# A nanobody against a TonB-dependent receptor plug domain

An aspartate in a helix stands out on this binding site, a negative charge beside a patch of hydrophobic side chains. It belongs to the target, a bacterial TonB-dependent receptor plug domain-containing protein. The binder is a 113-residue nanobody, numbered sequentially along its chain.

Target sequence: MRIATPLLALLITACATAGGTGSSRDPSVLTQEEIVEANQLNVLDLIRSDRPHWLRIRGSTSLTQEPEIRVYLDGVHAGGVEMLADIATINVEEIHYYDARQAQYRFGVGHVQGAIEVITKRD

Starting nanobody: QVQLVESGGGLVQPGRSLRLSCAASGYDLSTNAVAWYRQAPGKQRELVASIWRPGQTTYADSVKGRFTISRDNGKNTVYLQMNSLKPEDTAVYYCNVLGSPYWGQGTQVTVSS

The two are predicted to dock like this:
């Protein structure tokens, strides 16, 4: 059945060539496309769904009572991870995770658990 | 539908105070963080202050010690008390439910000597 094969393959190929596949998907960034696709109402639930490892506390909490991961909104320190539940997702442009070293470079000292930065859409 | 209405802006001399209000209808402001942003002519919009559950507040460095954000959940209203106003505080001030498309139309604050 020589003619029918091209027609079926064309339909299948269209799905398969939705290319790019996020070929360079940055594990430290949730892009706006990913935020929309996840369809979560707030940033905390979004991160729990798509990047749960960003929320993992590293090291011991025995002596230091280390603060939670530091959260930044549009460049302003907002608090710990619980603050993310208060941020709706629909106008978020991107969300960025920084490990402790990266966060120290970007935000300064005091980021032993890293940081999460939420950037809202401009305009 | 959801509406946010800012009020309380005006023309004032440096060193004076204003209190802005953001009243909501169709949305419960206690369910999310709420922020004040401002935009001066020719500049990008900047975050000024935010209030979170259960009342934690944050401020941009440029306004710390002068501005105070607060929320009255019984009135579904968020306030920005602006003291010791400076010419560089001149801007349109907007309230926003953080991360949402819900913005007010803005209220003009002009500080001039």
């Amino acid at each position: 059945m020589r003619i029918a094969t091209p027609l079926l393959a064309l339909l299948i190929t269209a799905c398969a060539t939705a290319g790019g596949t996020g070929s360079s998907r940055d594990p430290s960034v949730l892009t706006q496309e990913e935020i929309v696709e996840a369809n979560q109402l707030n940033v905390l639930d979004l991160i729990r769904s798509d990047r749960p490892h960003w929320l993992r506390i590293r090291g011991s909490t025995s002596l230091t009572q280390e603060p939670e991961i530091r959260v930044y909104l549009d460049g302003v320190h907002a608090g710990g991870v619980e603050m993310l539940a208060d941020i709706a997702t629909i106008n978020v442009e991107e969300i960025h995770y920084y490990d402790a070293r990266q966060a120290q470079y970007r935000f300064g000292v005091g980021h032993v658990q890293g940081a999460i930065e939420v950037i809202t859409k401009r305009d | 539908q959801v509406q946010l209405v800012e009020s309380g802006g005006g023309l004032v001399q440096p060193g004076r105070s204003l209190r802005l209000s953001c009243a909501a209808s169709g949305y419960d402001l206690s369910t999310n963080a709420v922020a004040w942003y401002r935009q001066a002519p020719g500049k990008q919009r900047e975050l000024v202050a935010s209030i979170w559950r259960p009342g934690q507040t944050t401020y941009a460095d440029s306004v710390k010690g002068r501005f105070t954000i607060s929320r009255d959940n019984g009135k579904n209203t968020v306030y920005l008390q602006m003291n010791s106003l400076k010419p560089e505080d001149t801007a349109v001030y907007y309230c926003n439910v953080l991360g949402s498309p819900y913005w007010g139309q803005g209220t003009q604050v002009t500080v001039s000597s």

Every structure here, and every verdict on whether binding rises, falls or holds, comes from computation rather than measurement.

The aspartate is the target's Asp86, initially met by the binder's CDR1 and CDR2 loops. Each candidate is compared with the parent sequence, the best design so far. Mutations always refer to the binder.

## W52L

Q: What does W52L do in CDR2?

A: It is predicted to weaken binding sharply. Trp52 lies against the target's Leu73, Ala78, Met83, Asp86 and Ile87, whereas the leucine candidate has no reliable pose. Leucine is hydrophobic too, but probably cannot replace a broad, flat ring.

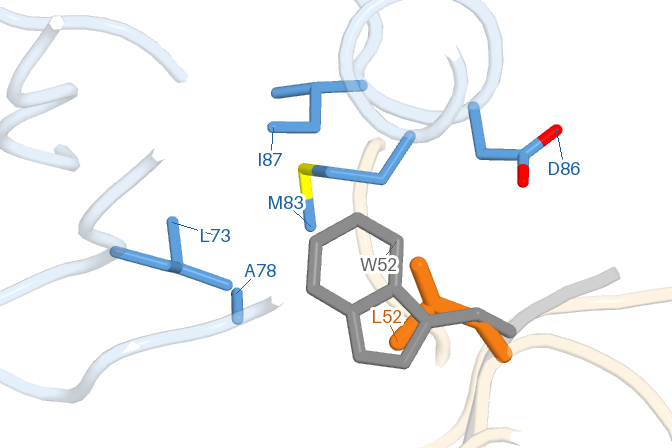
W52L near Leu73, Ala78, Met83, Asp86 and Ile87, with the old side chain gray, the new one orange and target residues blue. Here and below, any dashes link polar atoms that lie close in one sampled model; the text follows the consensus of the predictions, so the two can differ.

## P101L

Q: How does P101L fare in CDR3?

A: Predicted binding is essentially unchanged. Proline only grazes the target's Ile90 and Asn91, while leucine packs against both. The binder's Gly99 loses its backbone hydrogen bond to Asn91, which may cancel the gain.

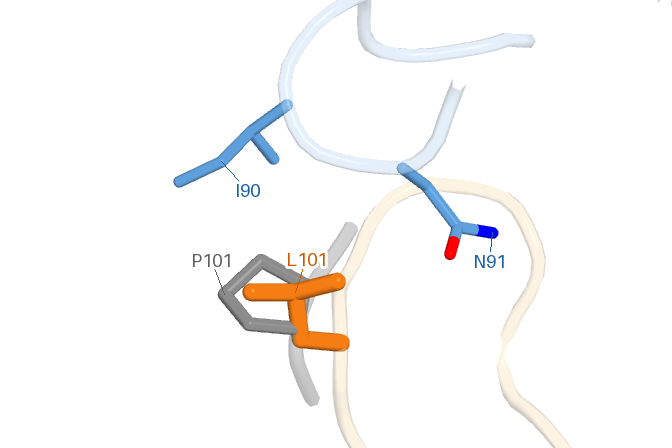
P101L beside the target's Ile90 and Asn91.

## Q56T

Q: What follows from Q56T in CDR2?

A: It is predicted to preserve binding. Threonine rests on the target's Met83 as glutamine does, so the longer side chain seems dispensable. Elsewhere, the binder's Arg45 gains a hydrogen bond to the Arg122 backbone, without evident benefit.

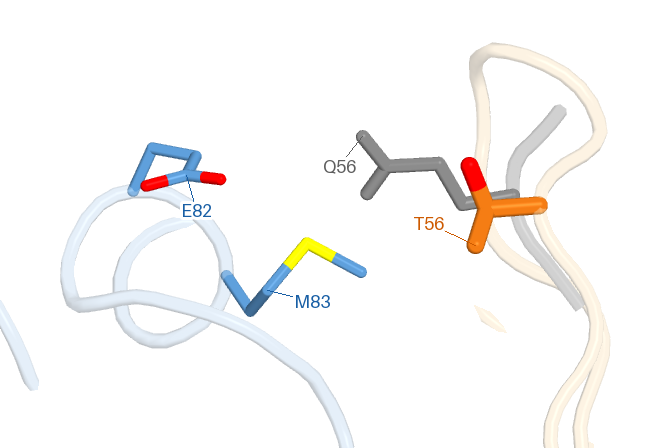
Q56T with the target's Glu82 and Met83.

## T58V

Q: What about T58V, also in CDR2?

A: Modelled binding stays about level. Valine has much the same shape as threonine and keeps the contact with the target's Ala78, suggesting the hydroxyl matters little. The binder's Leu47 stops packing on Asp74.

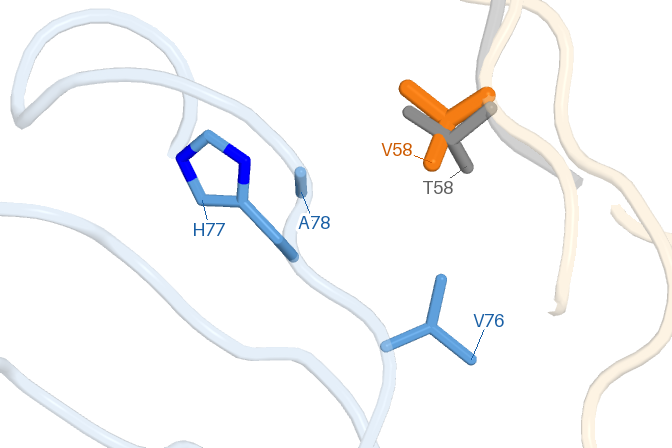
T58V beside the target's Val76, His77 and Ala78.

## T58I

Q: And T58I?

A: This mutation is predicted to weaken binding. Isoleucine reaches the target's Val76 as well as Ala78, but the pose shifts. The binder's Trp52 leaves Ala78, and hydrogen bonds from Arg45 to Arg122 and Gly99 to Asn91 disappear. Since valine is tolerated, the added bulk is the likely cause.

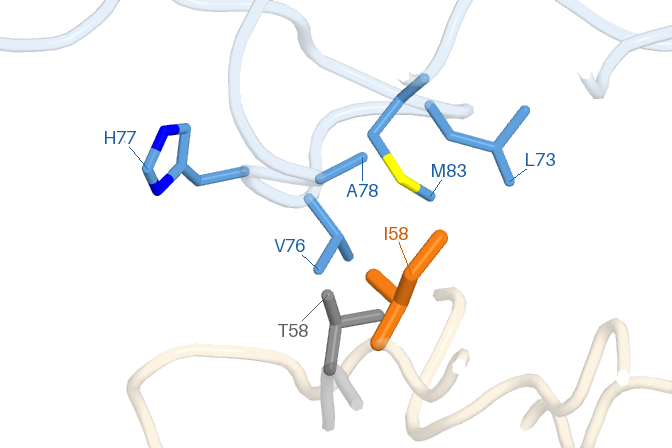
T58I near the target's Leu73, Val76, His77, Ala78 and Met83.

## Y59Q

Q: What is the effect of Y59Q in CDR2?

A: No real change in binding is predicted. Tyrosine and glutamine each just brush the target's Val76, so this position appears peripheral.

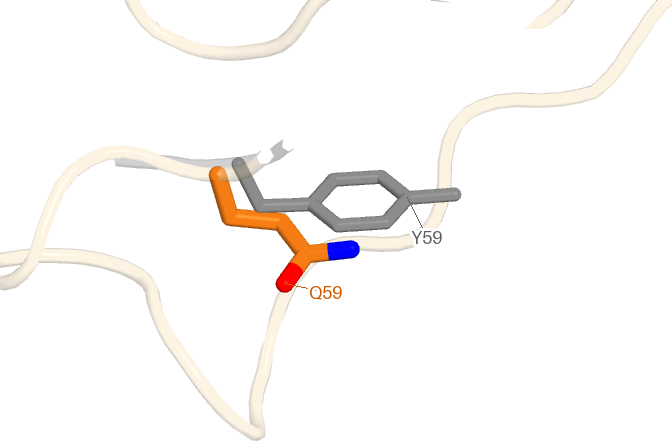
Y59Q, with no target residue close enough to be drawn.

## W52N

Q: How does W52N compare with the parent sequence?

A: Asparagine is predicted to weaken binding. No dependable pose emerges, presumably because a small polar amide poorly suits the largely hydrophobic patch that tryptophan covers.

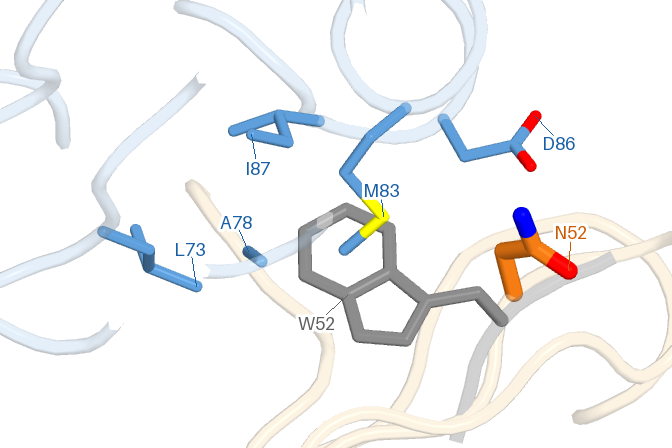
W52N with the target's Leu73, Ala78, Met83, Asp86 and Ile87.

## A33H, R53M and P101T

Q: What do A33H, R53M and P101T do together?

A: They are predicted to weaken binding greatly. The pose becomes uncertain. In the parent sequence, CDR1's Ala33 makes a backbone hydrogen bond with the target's Asp86, and CDR2's Arg53 forms a salt bridge with it, while Pro101 is marginal. Histidine may crowd the aspartate and methionine cannot pair with its charge, but no single mutation can be blamed.

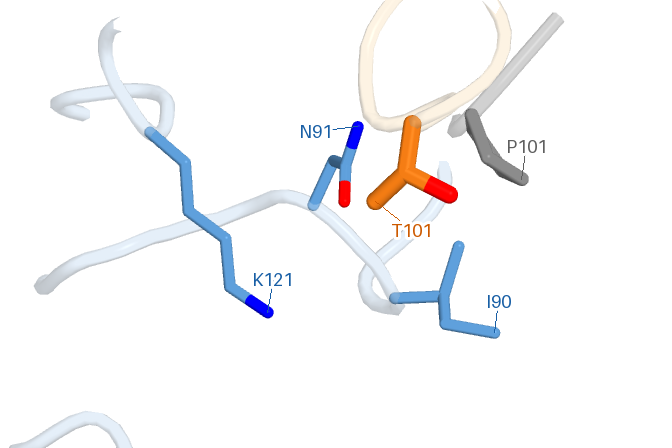
P101T, laid onto the parent's pose, near the target's Ile90, Asn91 and Lys121.

## V34G, W52F and G99F

Q: What comes of combining V34G, W52F and G99F?

A: The trio is predicted to weaken binding. Phe52 retains only the target's Met83 from tryptophan's patch. Phe99 packs on Asp86, Ile87 and Ala88, replacing glycine's backbone bonds to Ile90 and Asn91. Position 34 makes no lasting contact either way, though glycine could loosen CDR1. These effects cannot be separated.

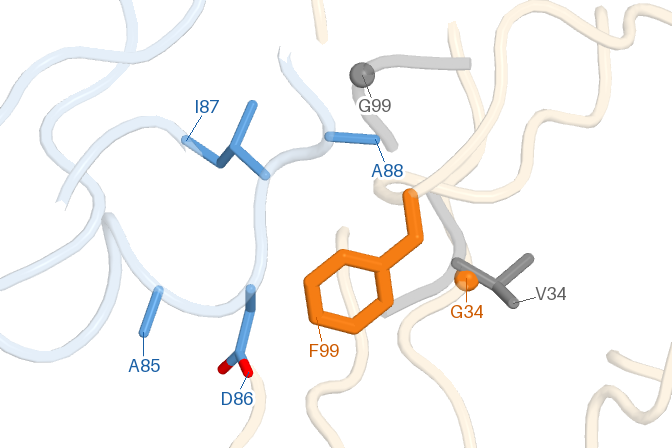
G99F and V34G, with the old binder laid onto the new pose, and the target's Ala85, Asp86, Ile87 and Ala88.

## A33V

Q: What does A33V do in CDR1?

A: It is predicted to strengthen binding, and this candidate becomes the parent sequence. The contacts do not explain why: alanine packs on the target's Asp86 and bonds to its backbone, while valine only skims it.

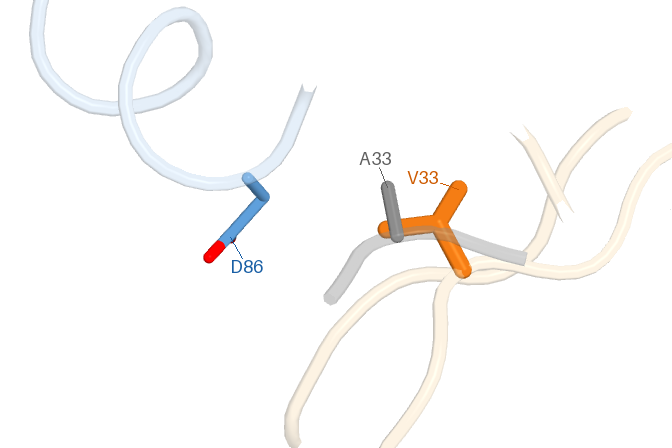
A33V beside the target's Asp86.

## W52N with Val33

Q: How does W52N fare in the new parent sequence?

A: Here it is predicted to weaken binding severely. Tryptophan's broad contact again gives way to an unresolved pose, so Val33 apparently cannot compensate for the ring.

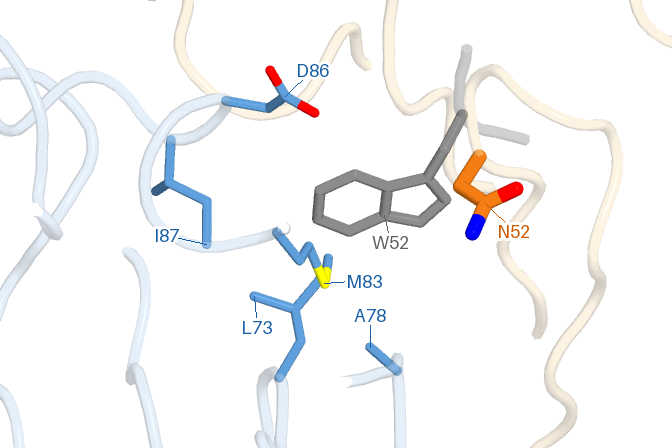
W52N near the target's Leu73, Ala78, Met83, Asp86 and Ile87.

## W52V, T58R and L98T

Q: What happens with W52V, T58R and L98T?

A: Together they are predicted to weaken binding drastically. No trustworthy pose remains. The mutations remove the ring at 52, put a long charged chain where threonine meets the target's Ala78, and make CDR3's contact with Leu73 smaller and more polar. Earlier candidates suggest that losing the ring could suffice, but all may contribute.

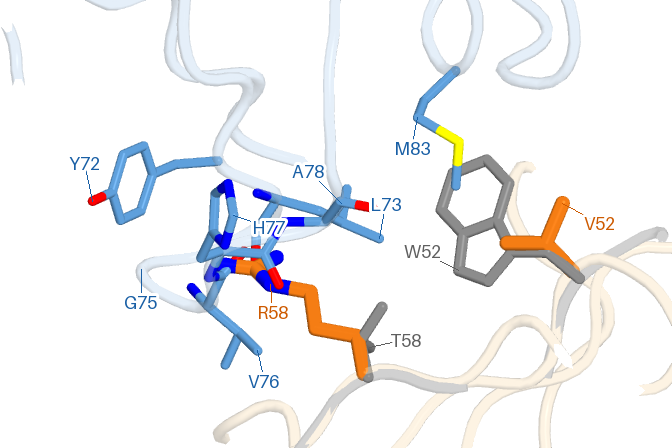
W52V and T58R, laid onto the parent's pose, near the target's Leu73, Val76, Ala78 and Met83.

## S100T

Q: What does S100T change in CDR3?

A: Binding is predicted to hold steady. Serine makes only faint contact with the target's Asn91 in this parent sequence. Threonine forms a hydrogen bond to it through its backbone, which seems to add little.

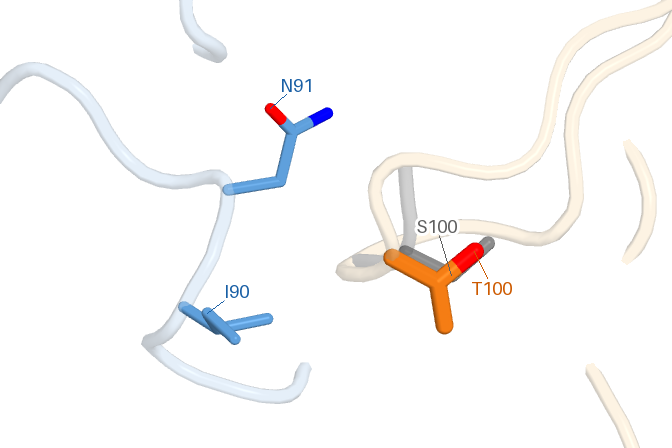
S100T beside the target's Ile90 and Asn91.

## Q56I, Y59F and G99F

Q: How do Q56I, Y59F and G99F fare as a set?

A: They leave predicted binding about the same. Ile56 eases away from the target's Met83, and Phe59 still just brushes Val76. Phe99 packs on Ile87 and Ala88, where glycine now has only glancing contacts. That gain may be offset as the binder's Leu98 leaves Leu73 and its Arg45 nears the like-charged Arg122.

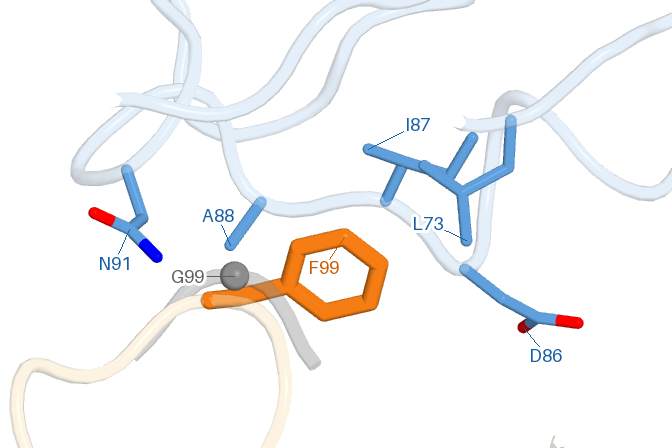
G99F with the target's Leu73, Asp86, Ile87, Ala88 and Asn91.

## R53Y

Q: What is the result of R53Y in CDR2?

A: This mutation alone is predicted to weaken binding markedly. Arginine forms a salt bridge with the target's Asp86, while the uncharged tyrosine yields no convincing pose. The charge pair probably helps anchor the nanobody.

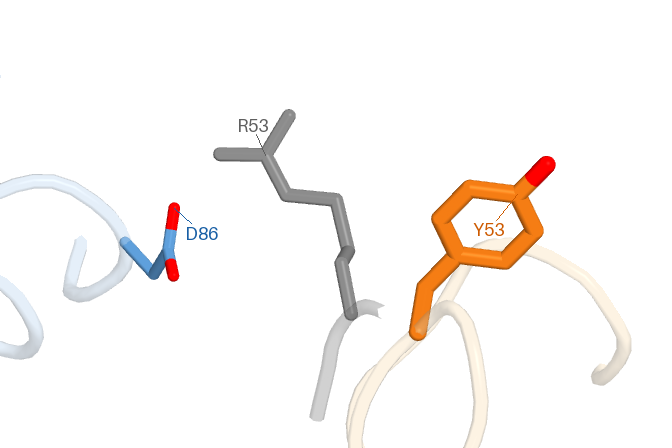
R53Y beside the target's Asp86.

## W52F, P54Y and L98V

Q: What do W52F, P54Y and L98V do in combination?

A: They are predicted to strengthen binding, and all pass into the parent sequence. Phe52 keeps an aromatic face on the target's Ala78, Met83 and Asp86, though it loses Leu73 and Ile87. Val98 holds Leu73 as leucine does, and neither residue at CDR2 position 54 touches the target consistently. The binder's Arg45 gains packing on Arg122. The contacts offer no clear explanation, and no mutation can be credited alone.

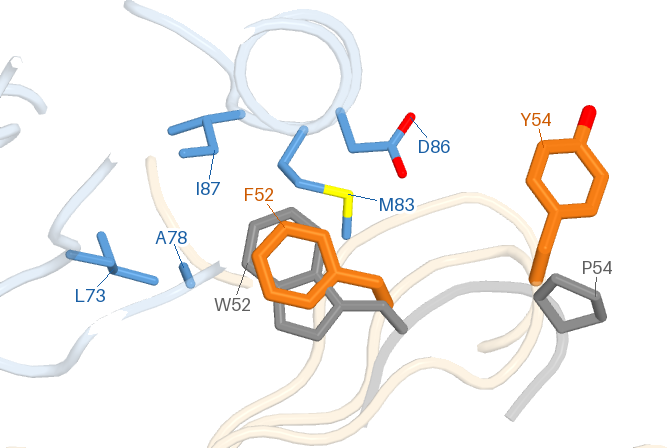
W52F and P54Y with the target's Leu73, Ala78, Met83, Asp86 and Ile87.

## V33A

Q: What does the reversion V33A do?

A: It is predicted to strengthen binding substantially, and it is kept. Valine packs on the target's Asp86, while alanine also restores the backbone hydrogen bond. The binder's Asn32 gains a bond to that backbone too, and Val98 adds packing on Ile87 and a backbone bond to Ala88, although Tyr37 loses packing on Asp74. Alanine may allow closer seating here. Since valine is favored earlier, the preference seems to depend on the residues at 52, 54 or 98.

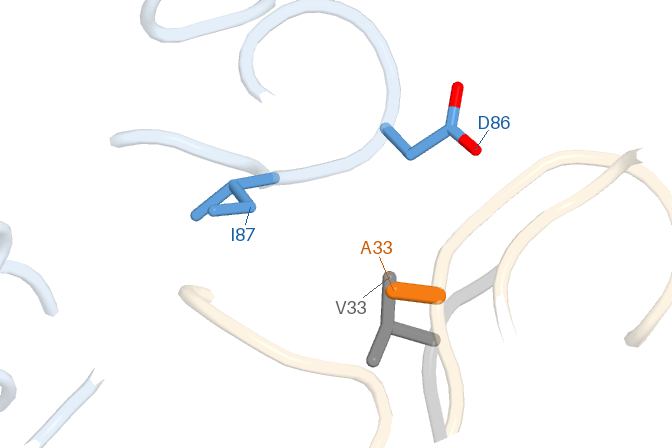
V33A beside the target's Asp86 and Ile87.

## The resulting design

The best design carries W52F, P54Y and L98V. It is predicted to bind far more strongly than the starting nanobody, with a confidently modelled interface.

Final sequence: QVQLVESGGGLVQPGRSLRLSCAASGYDLSTNAVAWYRQAPGKQRELVASIFRYGQTTYADSVKGRFTISRDNGKNTVYLQMNSLKPEDTAVYYCNVVGSPYWGQGTQVTVSS

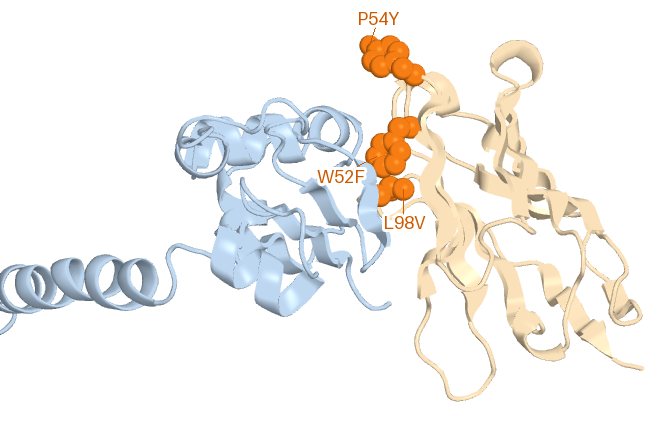
The final complex, with the target pale blue, the binder pale orange and side chains that differ from the start as orange spheres.

## What this target wants

The predictions favor a positive arginine at binder position 53, paired with the target's Asp86, while Asn32 and Ala33 bond to that residue's backbone. Position 52 needs an aromatic ring over Ala78, Met83 and Ile87: tryptophan, or phenylalanine in the company of Tyr54 and Val98. With those partners, alanine suits position 33 better than valine.

In the final model, the binder's hydrophobic Val98 covers Leu73 and Ile87, and the backbone of Val98 and Gly99 bonds to Ala88, Ile90 and Asn91. The framework also contributes: Tyr37 bonds to the target's Asp74, Leu47 packs on Leu73 and Val76, and Arg45 forms a salt bridge with Asp123.

Positions 56, 59, 100 and 101 tolerate the single mutations tried, without predicted gain. The predictions argue against non-aromatic residues at 52, giving up the charge at 53, and exceeding the size of threonine or valine at 58.